The target is the phospholipase C/D domain-containing protein from Peptoniphilaceae.

Target sequence: MLDILAQTHKLVANNIHQVILKKYGIELNISKLEWGSVAPDVLPYYKLIRHYKDESLNYIVREIISLIYLCRYSDLINAEDSLVIRYLSRKIGIISHYLCDYTCYPHAHRMTFLNDMKSHIKYESDLAEYALIHSFKNLNLDIEKLNIYDDSNRSLNTRVSEYINKIIDDYLEAGSCFENDLNYAFELSKEITCFIIETILDYSEEMQYQFI

Starting minibinder sequence: SREELLKRLKKAMIRYANEVDDLVEEDPSLDDLTLAEFKFEDIPGYLYVIIGGKRGEIRLSKDEDEPSVSYELLDDSEEVEKAIRDIIEEAES

Modelled complex:
């Protein structure tokens, strides 16, 4: 039972790995991606960064932006198992862990009281069993994709945060169930990962002040 | 050159972070090493090292011809100081 939630996070991570390979020809390090996707439940440091949107979103958005900036100008295509690919894969895993939790019923509704905690554990256990047979689907959300070149007066931090919140709000309107939990977790994590990868690949000096 | 030294500092910091992560993945009781948080601010070239909630900064001067690296411990920590020294030594080697 202790590894059931880890299996769900690893399934999402594996699907992200396949999407990135197919779309960009970039082979992320699957071992580091999987480790990152479960590390926040294992390591005490990440237990201080609570897995609820209200408490961790600013941290996760800063991590997304910092990851792009740190990894800029790197060759990701012919870089299998490089230091940068291992680092990038681990950080994407960590980010995906939090994003998946934002679209999981117990985390979206803050089930933290004693009776809620028993229901929380049971829900995540039942979700892990469902995930073994789930077929992940691309969602056709009517939400404008995140774009680094948006010339609005809003900061990149605000734009990334608003994008994540729009997808979470759509999830809440669609209603929580195992299928929606998994499909929205995958959609959100996939879209953020694609944004990170595309921005690194296309990085230019003209983007730099977006990160100030 | 300043650009070359910054590139080597970033590489050394990534290698350090990967090494720490490998240790912590094998033995999670070493998790006070997992707070090696790397933030990059090109101006004035700050690089932060954080271990166990203790912080240090690596600073790269703006002199493009004769750049210099310095550091400051924001919190008293032998672990942070050792990590910073190792990163700087690697970048300058």
């Amino acid at each position: 039972m202790l590894d059931i939630l880890a299996q769900t996070h690893k399934l999402v991570a594996n699907n992200i790995h396949q999407v990135i390979l197919k779309k960009y020809g970039i082979e992320l390090n699957i071992s580091k991606l999987e480790w990152g996707s479960v590390a926040p439940d294992v390591l005490p440091y990440y237990k201080l960064i609570r897995h609820y949107k209200d408490e961790s979103l600013n941290y996760i958005v800063r991590e997304i932006i910092s990851l792009i900036y740190l990894c800029r100008y790197s060759d990701l295509i012919n870089a299998e198992d490089s230091l940068v690919i291992r680092y990038l894969s681990r950080k994407i895993g960590i980010i995906s862990h939090y994003l998946c939790d934002y679209t999981c019923y117990p985390h979206a509704h803050r089930m933290t009281f004693l009776n809620d905690m028993k229901s929380h554990i049971k829900y995540e256990s039942d979700l892990a069993e469902y995930a073994l047979i789930h077929s992940f689907k691309n969602l056709n959300l009517d939400i404008e994709k995140l774009n680094i070149y948006d010339d609005s007066n809003r900061s990149l931090n605000t734009r990334v945060s608003e994008y994540i919140n729009k997808i979470i709000d759509d999830y809440l309107e669609a209603g929580s169930c195992f299928e929606n939990d998994l499909n929205y977790a995958f959609e959100l994590s996939k879209e953020i990962t694609c944004f990170i990868i595309e921005t690194i690949l296309d990085y230019s000096e003209e983007m730099q002040y977006q990160f100030i | 050159s300043r650009e070359e030294l910054l590139k080597r500092l970033k590489k050394a910091m990534i290698r350090y972070a990967n090494e720490v992560d490998d240790l912590v993945e094998e033995d999670p009781s070493l998790d006070d090493l997992t707070l090696a948080e790397f933030k990059f601010e090109d101006i004035p070239g700050y690089l932060y090292v954080i271990i166990g909630g203790k912080r240090g900064e690596i600073r790269l001067s703006k002199d493009e011809d004769e750049p210099s690296v310095s550091y400051e411990l924001l919190d008293d920590s032998e672990e942070v100081e050792k990590a910073i020294r190792d990163i700087i030594e690697e970048a300058e080697s």

All structures here were predicted, and every binding outcome was computed from those models rather than measured.

## Variant 1: p.Asn18Lys + p.Asp21Tyr

In the binder's first helix, Asn18 hydrogen-bonded to the backbone of target Leu83, while Asp21 formed salt bridges with target Lys32 and Arg90 and a hydrogen bond with Trp35. The variant was predicted to bind far more weakly and could not be placed reliably. Removing an acid and adding a base beside two positive target residues probably spoiled the charge match.

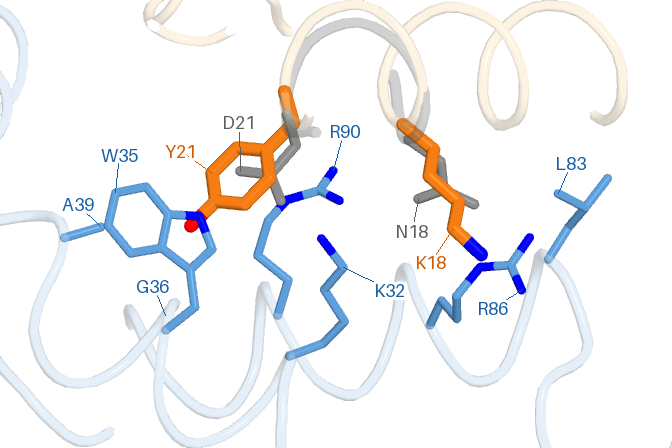
Binder p.Asn18Lys + p.Asp21Tyr, laid onto the earlier pose near target Lys32, Trp35, Leu83 and Arg90, with old side chains gray, new ones orange and target residues blue. The close-ups each come from a single predicted structure, whose polar contacts are dashed; the text counts only contacts that most of the models share.

## Variant 2: p.Ile14Phe + p.Gly45Phe

Binder Ile14, in the first helix, rested against target Leu70, Leu83, Val84 and Tyr87; Gly45, in a loop, had no consistent partner. Predicted affinity increased, and this became the baseline. Phe14 kept those contacts and reached target Cys71, while binder Lys11 and Met13 gained contacts with Leu83 and Leu70, respectively. Phe45 found no lasting partner, so fuller coverage of the hydrophobic patch seemed the likelier cause, though neither mutation was tested alone.

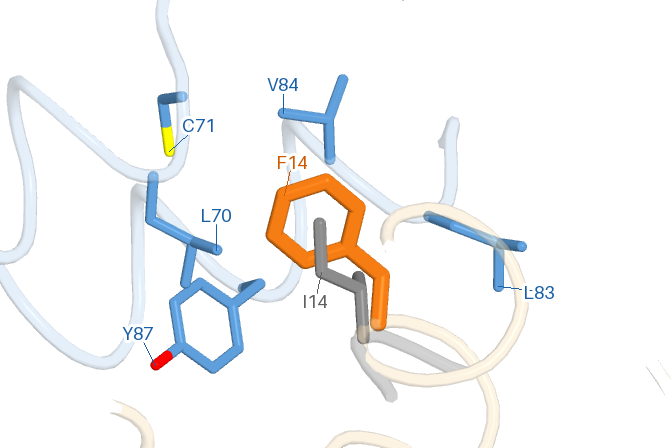
Binder p.Ile14Phe among target Leu70, Cys71, Leu83, Val84 and Tyr87.

## Variant 3: p.Pro28Met + p.Leu35Arg

Pro28, in the binder's second helix, touched target Val42, and loop residue Leu35 lay against target Tyr45. The modelled interface deteriorated sharply, leaving no trustworthy arrangement. Losing proline's rigidity or putting a charge into a nonpolar contact could each have been responsible.

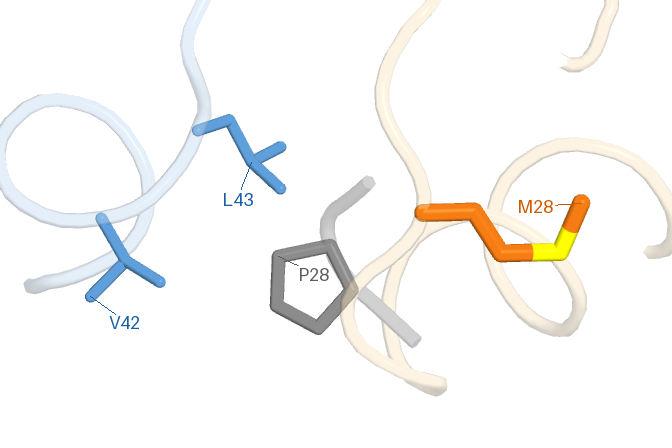
Binder p.Pro28Met beside target Val42 and Leu43.

## Variant 4: p.Asp31Phe + p.Glu41Trp

Asp31, in the binder's second helix, contacted target Leu43 and Pro44 and hydrogen-bonded to the Tyr45 backbone. Glu41, on the first strand, had no regular partner. Predicted affinity was essentially unchanged, and the baseline was retained. Phe31 leaned on target Tyr45, perhaps offsetting the lost interactions, while Trp41 stayed unengaged.

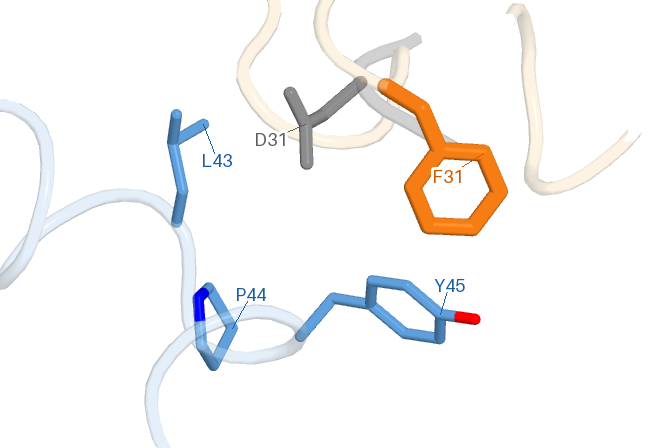
Binder p.Asp31Phe near target Leu43, Pro44 and Tyr45.

## Variant 5: p.Phe14Tyr + p.Glu41Gln

Binder Phe14 covered the target patch of Leu70, Cys71, Leu83, Val84 and Tyr87, and Glu41 made no persistent contact. The pair was computed to be unfavorable. Tyr14 kept the same neighbors and hydrogen-bonded to the Leu70 backbone, Gln41 grazed target Phe211 and Ile212, and the binder shifted. Accommodating a hydroxyl in this nonpolar patch may have cost more than the new bond returned.

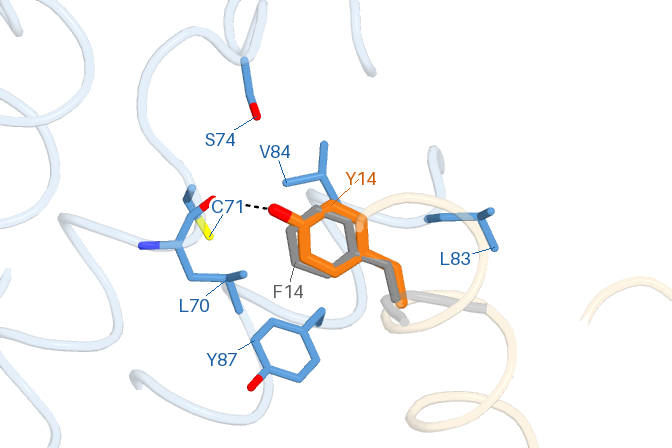
Binder p.Phe14Tyr among target Leu70, Cys71, Leu83, Val84 and Tyr87.

## Variant 6: p.Met13Val + p.Glu25Val

Along the binder's first helix, Met13 touched target Leu70, and Glu25 formed a salt bridge with target Lys32 while lying against Trp35. The mutations were expected to reduce affinity greatly, and no dependable complex emerged. Valine cannot form that salt bridge, and two β-branched residues may also have weakened the helix.

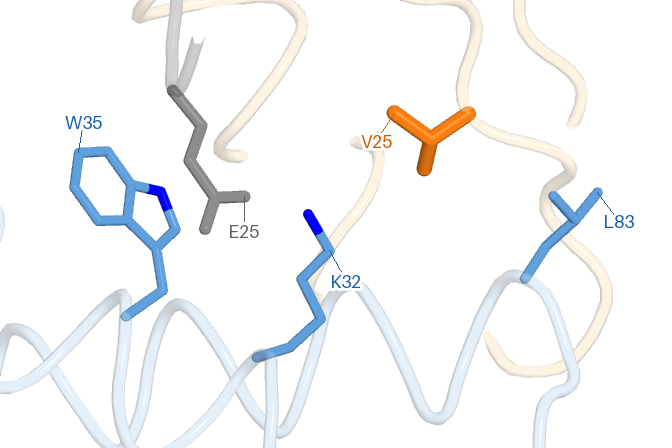
Binder p.Glu25Val, laid onto the earlier pose near target Lys32 and Trp35.

## Variant 7: p.Lys10Val + p.Asp31Ile

Lys10, in the binder's first helix, touched target Leu70 and hydrogen-bonded to the backbones of Leu70 and Arg72, despite sharing the latter's charge. Binder Asp31 met target Leu43, Pro44 and the Tyr45 backbone. Predicted affinity decreased steeply, and the binder's position became uncertain. Since Phe31 had been tolerated, losing the aspartate seemed an insufficient explanation; β-branching in both helices or the loss of Lys10's reach may have mattered more.

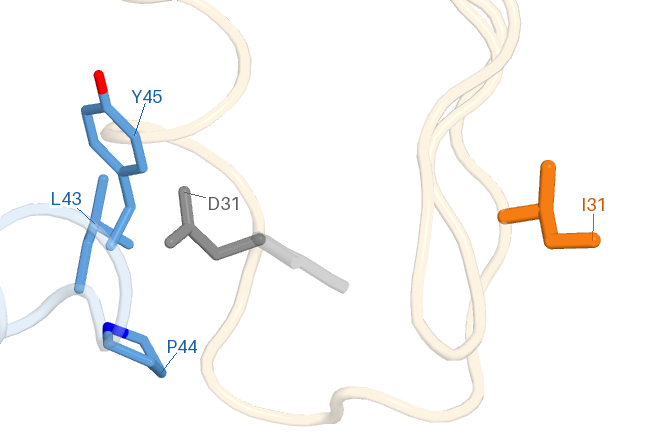
Binder p.Asp31Ile, laid onto the earlier pose near target Leu43, Pro44 and Tyr45.

## Variant 8: p.Glu25Leu + p.Lys39Leu

Binder Glu25 engaged target Lys32 and Trp35, whereas Lys39, on the first strand, only brushed target Glu63. This variant was computed to be strongly unfavorable, with no credible binding arrangement. Leucine suits helices, so this second setback involving position 25 pointed toward the missing acid, although Leu39 could have contributed.

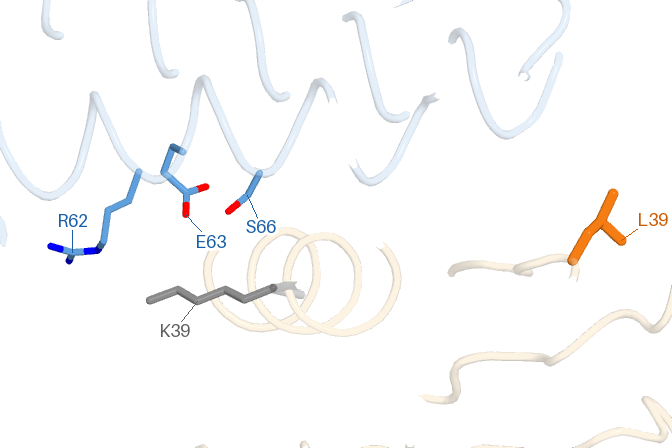
Binder p.Lys39Leu, laid onto the earlier pose near target Arg62, Glu63 and Ser66.

## Variant 9: p.Lys39Asp + p.Lys62Ser

Binder Lys39 made only glancing contact with target Glu63, and the binder's Lys62, in a loop, had no stable partner. The modelled interface improved, and both mutations entered the baseline. Asp39 formed a salt bridge with target Arg62 and a hydrogen bond with Ser66. The backbone of binder Phe40 also bonded to Arg62, and binder Asp42 to target Tyr69. Ser62 remained unengaged, suggesting that the charge reversal at 39 anchored the strand.

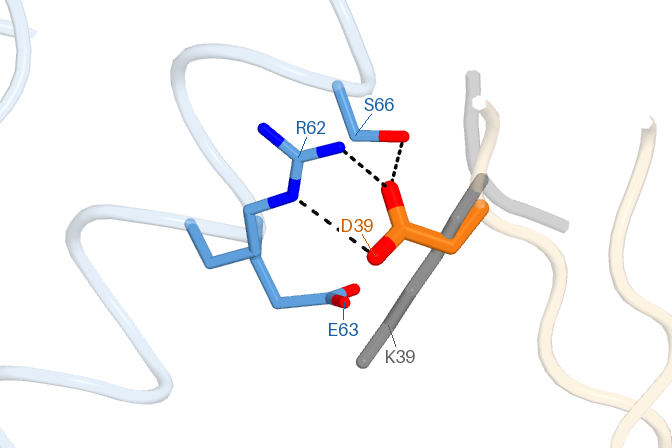
Binder p.Lys39Asp beside target Arg62, Glu63 and Ser66.

## Variant 10: p.Glu25Ile + p.Phe38Leu

Binder Glu25 still met target Lys32 and Trp35, while Phe38, on the first strand, lightly touched target Ser66, Leu70 and Tyr87. Much weaker binding was predicted, and the complex could not be modelled with confidence. Another hydrophobic residue had removed the Lys32 salt bridge, but the smaller side chain at 38 was also a possible cause.

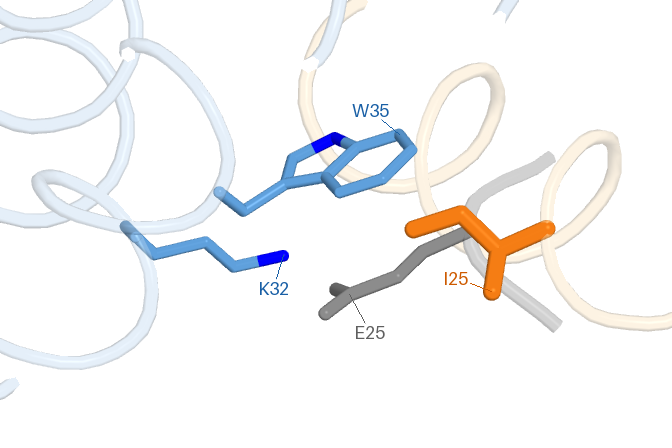
Binder p.Glu25Ile near target Lys32 and Trp35.

## Variant 11: p.Glu25Asp + p.Phe38Leu

The same binder residues were mutated: Glu25, partner of target Lys32 and Trp35, and Phe38, loosely beside target Ser66, Leu70 and Tyr87. The modelled interface deteriorated severely. Asp25 formed salt bridges with Lys32 and Arg90 and a hydrogen bond with Trp35, and Leu38 settled against Leu70. However, the binder moved: Asn18 gained contact with target Leu83, but Lys11 and Phe14 lost it, and Met13 left Leu70. Keeping the charge was not enough here, perhaps because the shorter acid pulled the helix out of place or because Leu38 was itself harmful.

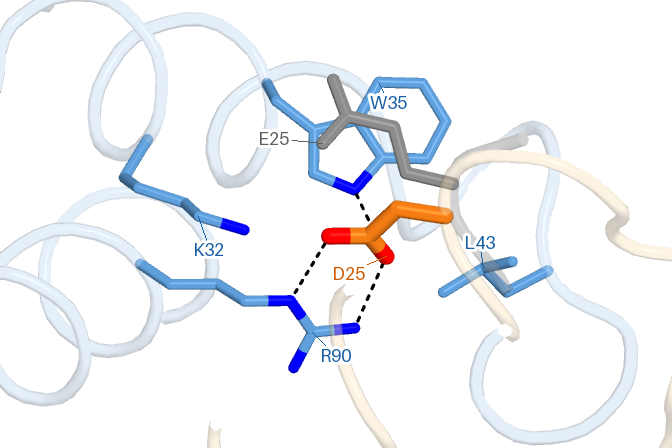
Binder p.Glu25Asp among target Lys32, Trp35, Leu43 and Arg90.

## Variant 12: p.Phe14Leu + p.Asp39Ser

In this baseline, binder Phe14 contacted target Cys71, Leu83, Val84 and Tyr87, and Asp39 bonded to target Arg62 and Ser66. Predicted affinity decreased. Leu14 retained only Val84 and Tyr87, and Ser39 merely skimmed target Tyr69. The binder shifted, parting its Leu35 from target Tyr45 and Tyr46 and its Glu37 from Tyr46. Both the lost salt bridge and the thinner hydrophobic contact probably contributed.

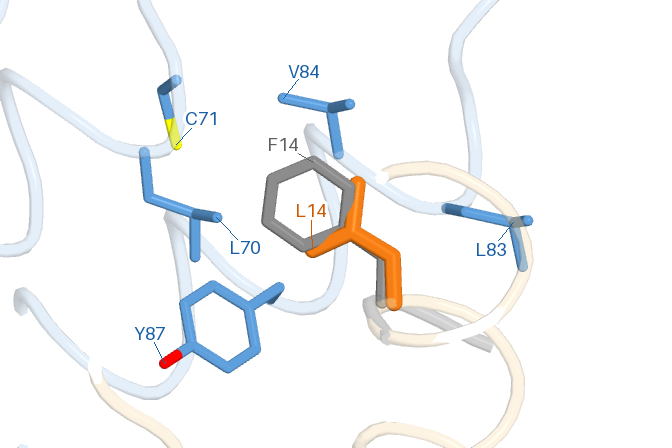
Binder p.Phe14Leu near target Leu70, Cys71, Leu83, Val84 and Tyr87.

## Variant 13: p.Ala17Gly + p.Glu25Arg

In the binder's first helix, Ala17 sat against target Tyr87, and Glu25 against target Lys32 and Trp35. The combination was expected to reduce affinity drastically. Gly17 lost its contact, while Arg25 kept Trp35 but traded the salt bridge for a hydrogen bond to target Ser31. Binder Phe38 and Phe40 gained nonpolar contacts, but Glu37 lost its bonds to target Tyr46 and Lys91, and Phe40 its bond to Arg62. A positive charge beside Lys32 and a helix-loosening glycine were both plausible causes.

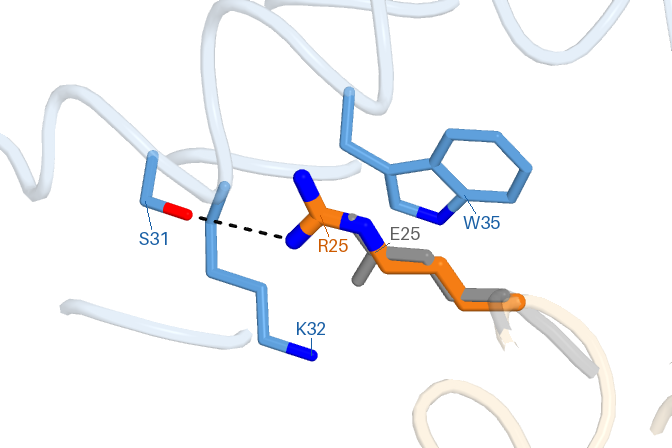
Binder p.Glu25Arg near target Ser31, Lys32 and Trp35.

## Variant 14: p.Leu35Phe + p.Phe38Tyr

Binder Leu35 lay against target Tyr45 and Tyr46, and Phe38 made marginal contact with target Ser66, Leu70 and Tyr87. The variant was predicted to bind more weakly. Phe35 kept both tyrosines, and Tyr38 only grazed Tyr87. Between them, binder Glu37 lost its hydrogen bond to Tyr46 and its salt bridge with target Lys91, so the bulkier neighbors may have displaced it.

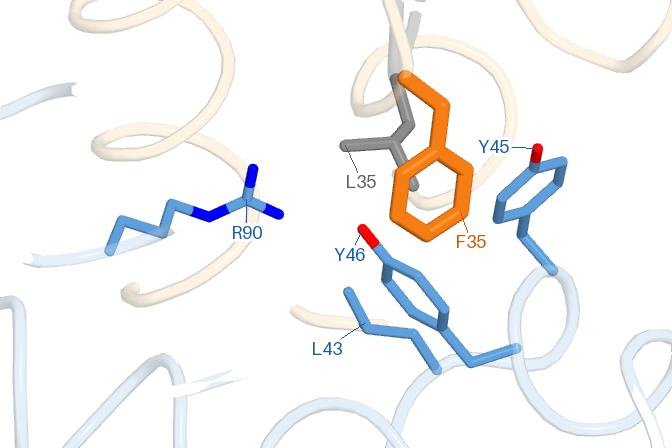
Binder p.Leu35Phe near target Leu43, Tyr45 and Tyr46.

## Variant 15: p.Lys10Leu + p.Phe14Ile

Binder Lys10 now sat near the like charge of target Arg72, and Phe14 contacted target Cys71, Leu83, Val84 and Tyr87. The pair was expected to enhance affinity and was carried forward. Leu10 nestled against target Leu70 and Tyr73, and the restored Ile14 against Leu70, Val84 and Tyr87. Binder Lys7, Asn18 and Phe38 gained nonpolar contacts, while Lys11, Leu35 and Asp42 each gave up an interaction. Leu10 probably relieved repulsion and extended the hydrophobic surface, perhaps making a large ring at 14 unnecessary.

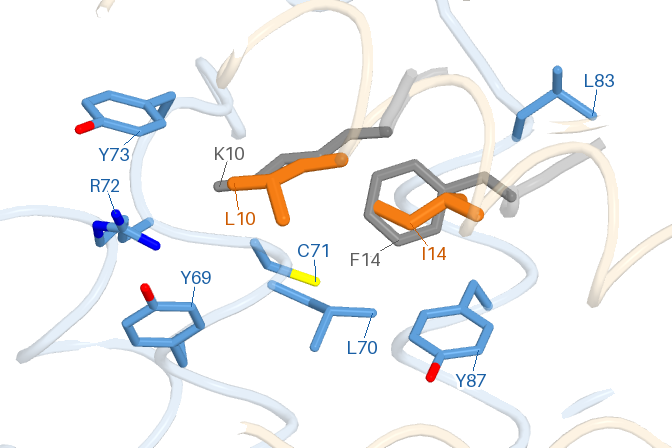
Binder p.Lys10Leu + p.Phe14Ile near target Leu70, Arg72, Tyr73, Leu83 and Tyr87.

## What the predictions favored

Variant 15 was the best design overall, with a confidently modelled interface and far tighter predicted binding than the start. It carried p.Lys10Leu + p.Lys39Asp + p.Gly45Phe + p.Lys62Ser.

Final sequence: SREELLKRLLKAMIRYANEVDDLVEEDPSLDDLTLAEFDFEDIPFYLYVIIGGKRGEIRLSSDEDEPSVSYELLDDSEEVEKAIRDIIEEAES

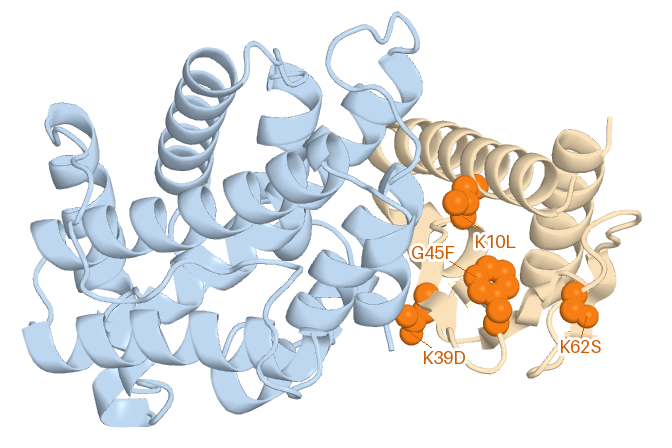
The final complex, with the target pale blue, the binder pale orange and side chains that differ from the start as orange spheres.

Because mutations came in pairs, preferences at single positions remained inferences. The predictions favored a nonpolar face on the binder's first helix: leucine at 10, isoleucine or phenylalanine at 14, and alanine at 17, together covering target Leu70, Tyr73, Val84 and Tyr87. Further along, they favored acids, with binder Asp21, Asp22 and Glu25 facing target Lys32, Arg86 and Arg90. Every variant that replaced Glu25 fared far worse, even with aspartate.

On the binder's first strand, the models favored Asp39 against target Arg62 and Ser66, and Glu37 hydrogen-bonded to target Tyr45, Tyr46 and Tyr59. Binder Pro28, Asp31 and Leu35 lined the target's Val42 to Tyr46 stretch, while Phe40, Phe45 and Leu47 gathered around target Tyr69.

The predictions argued against removing the acids at binder positions 21, 25 and 39, or placing positive charges near the target's basic residues. They also disfavored variants with tyrosine or leucine at 14, glycine at 17, valine in the first helix, or substitutions at 35 and 38.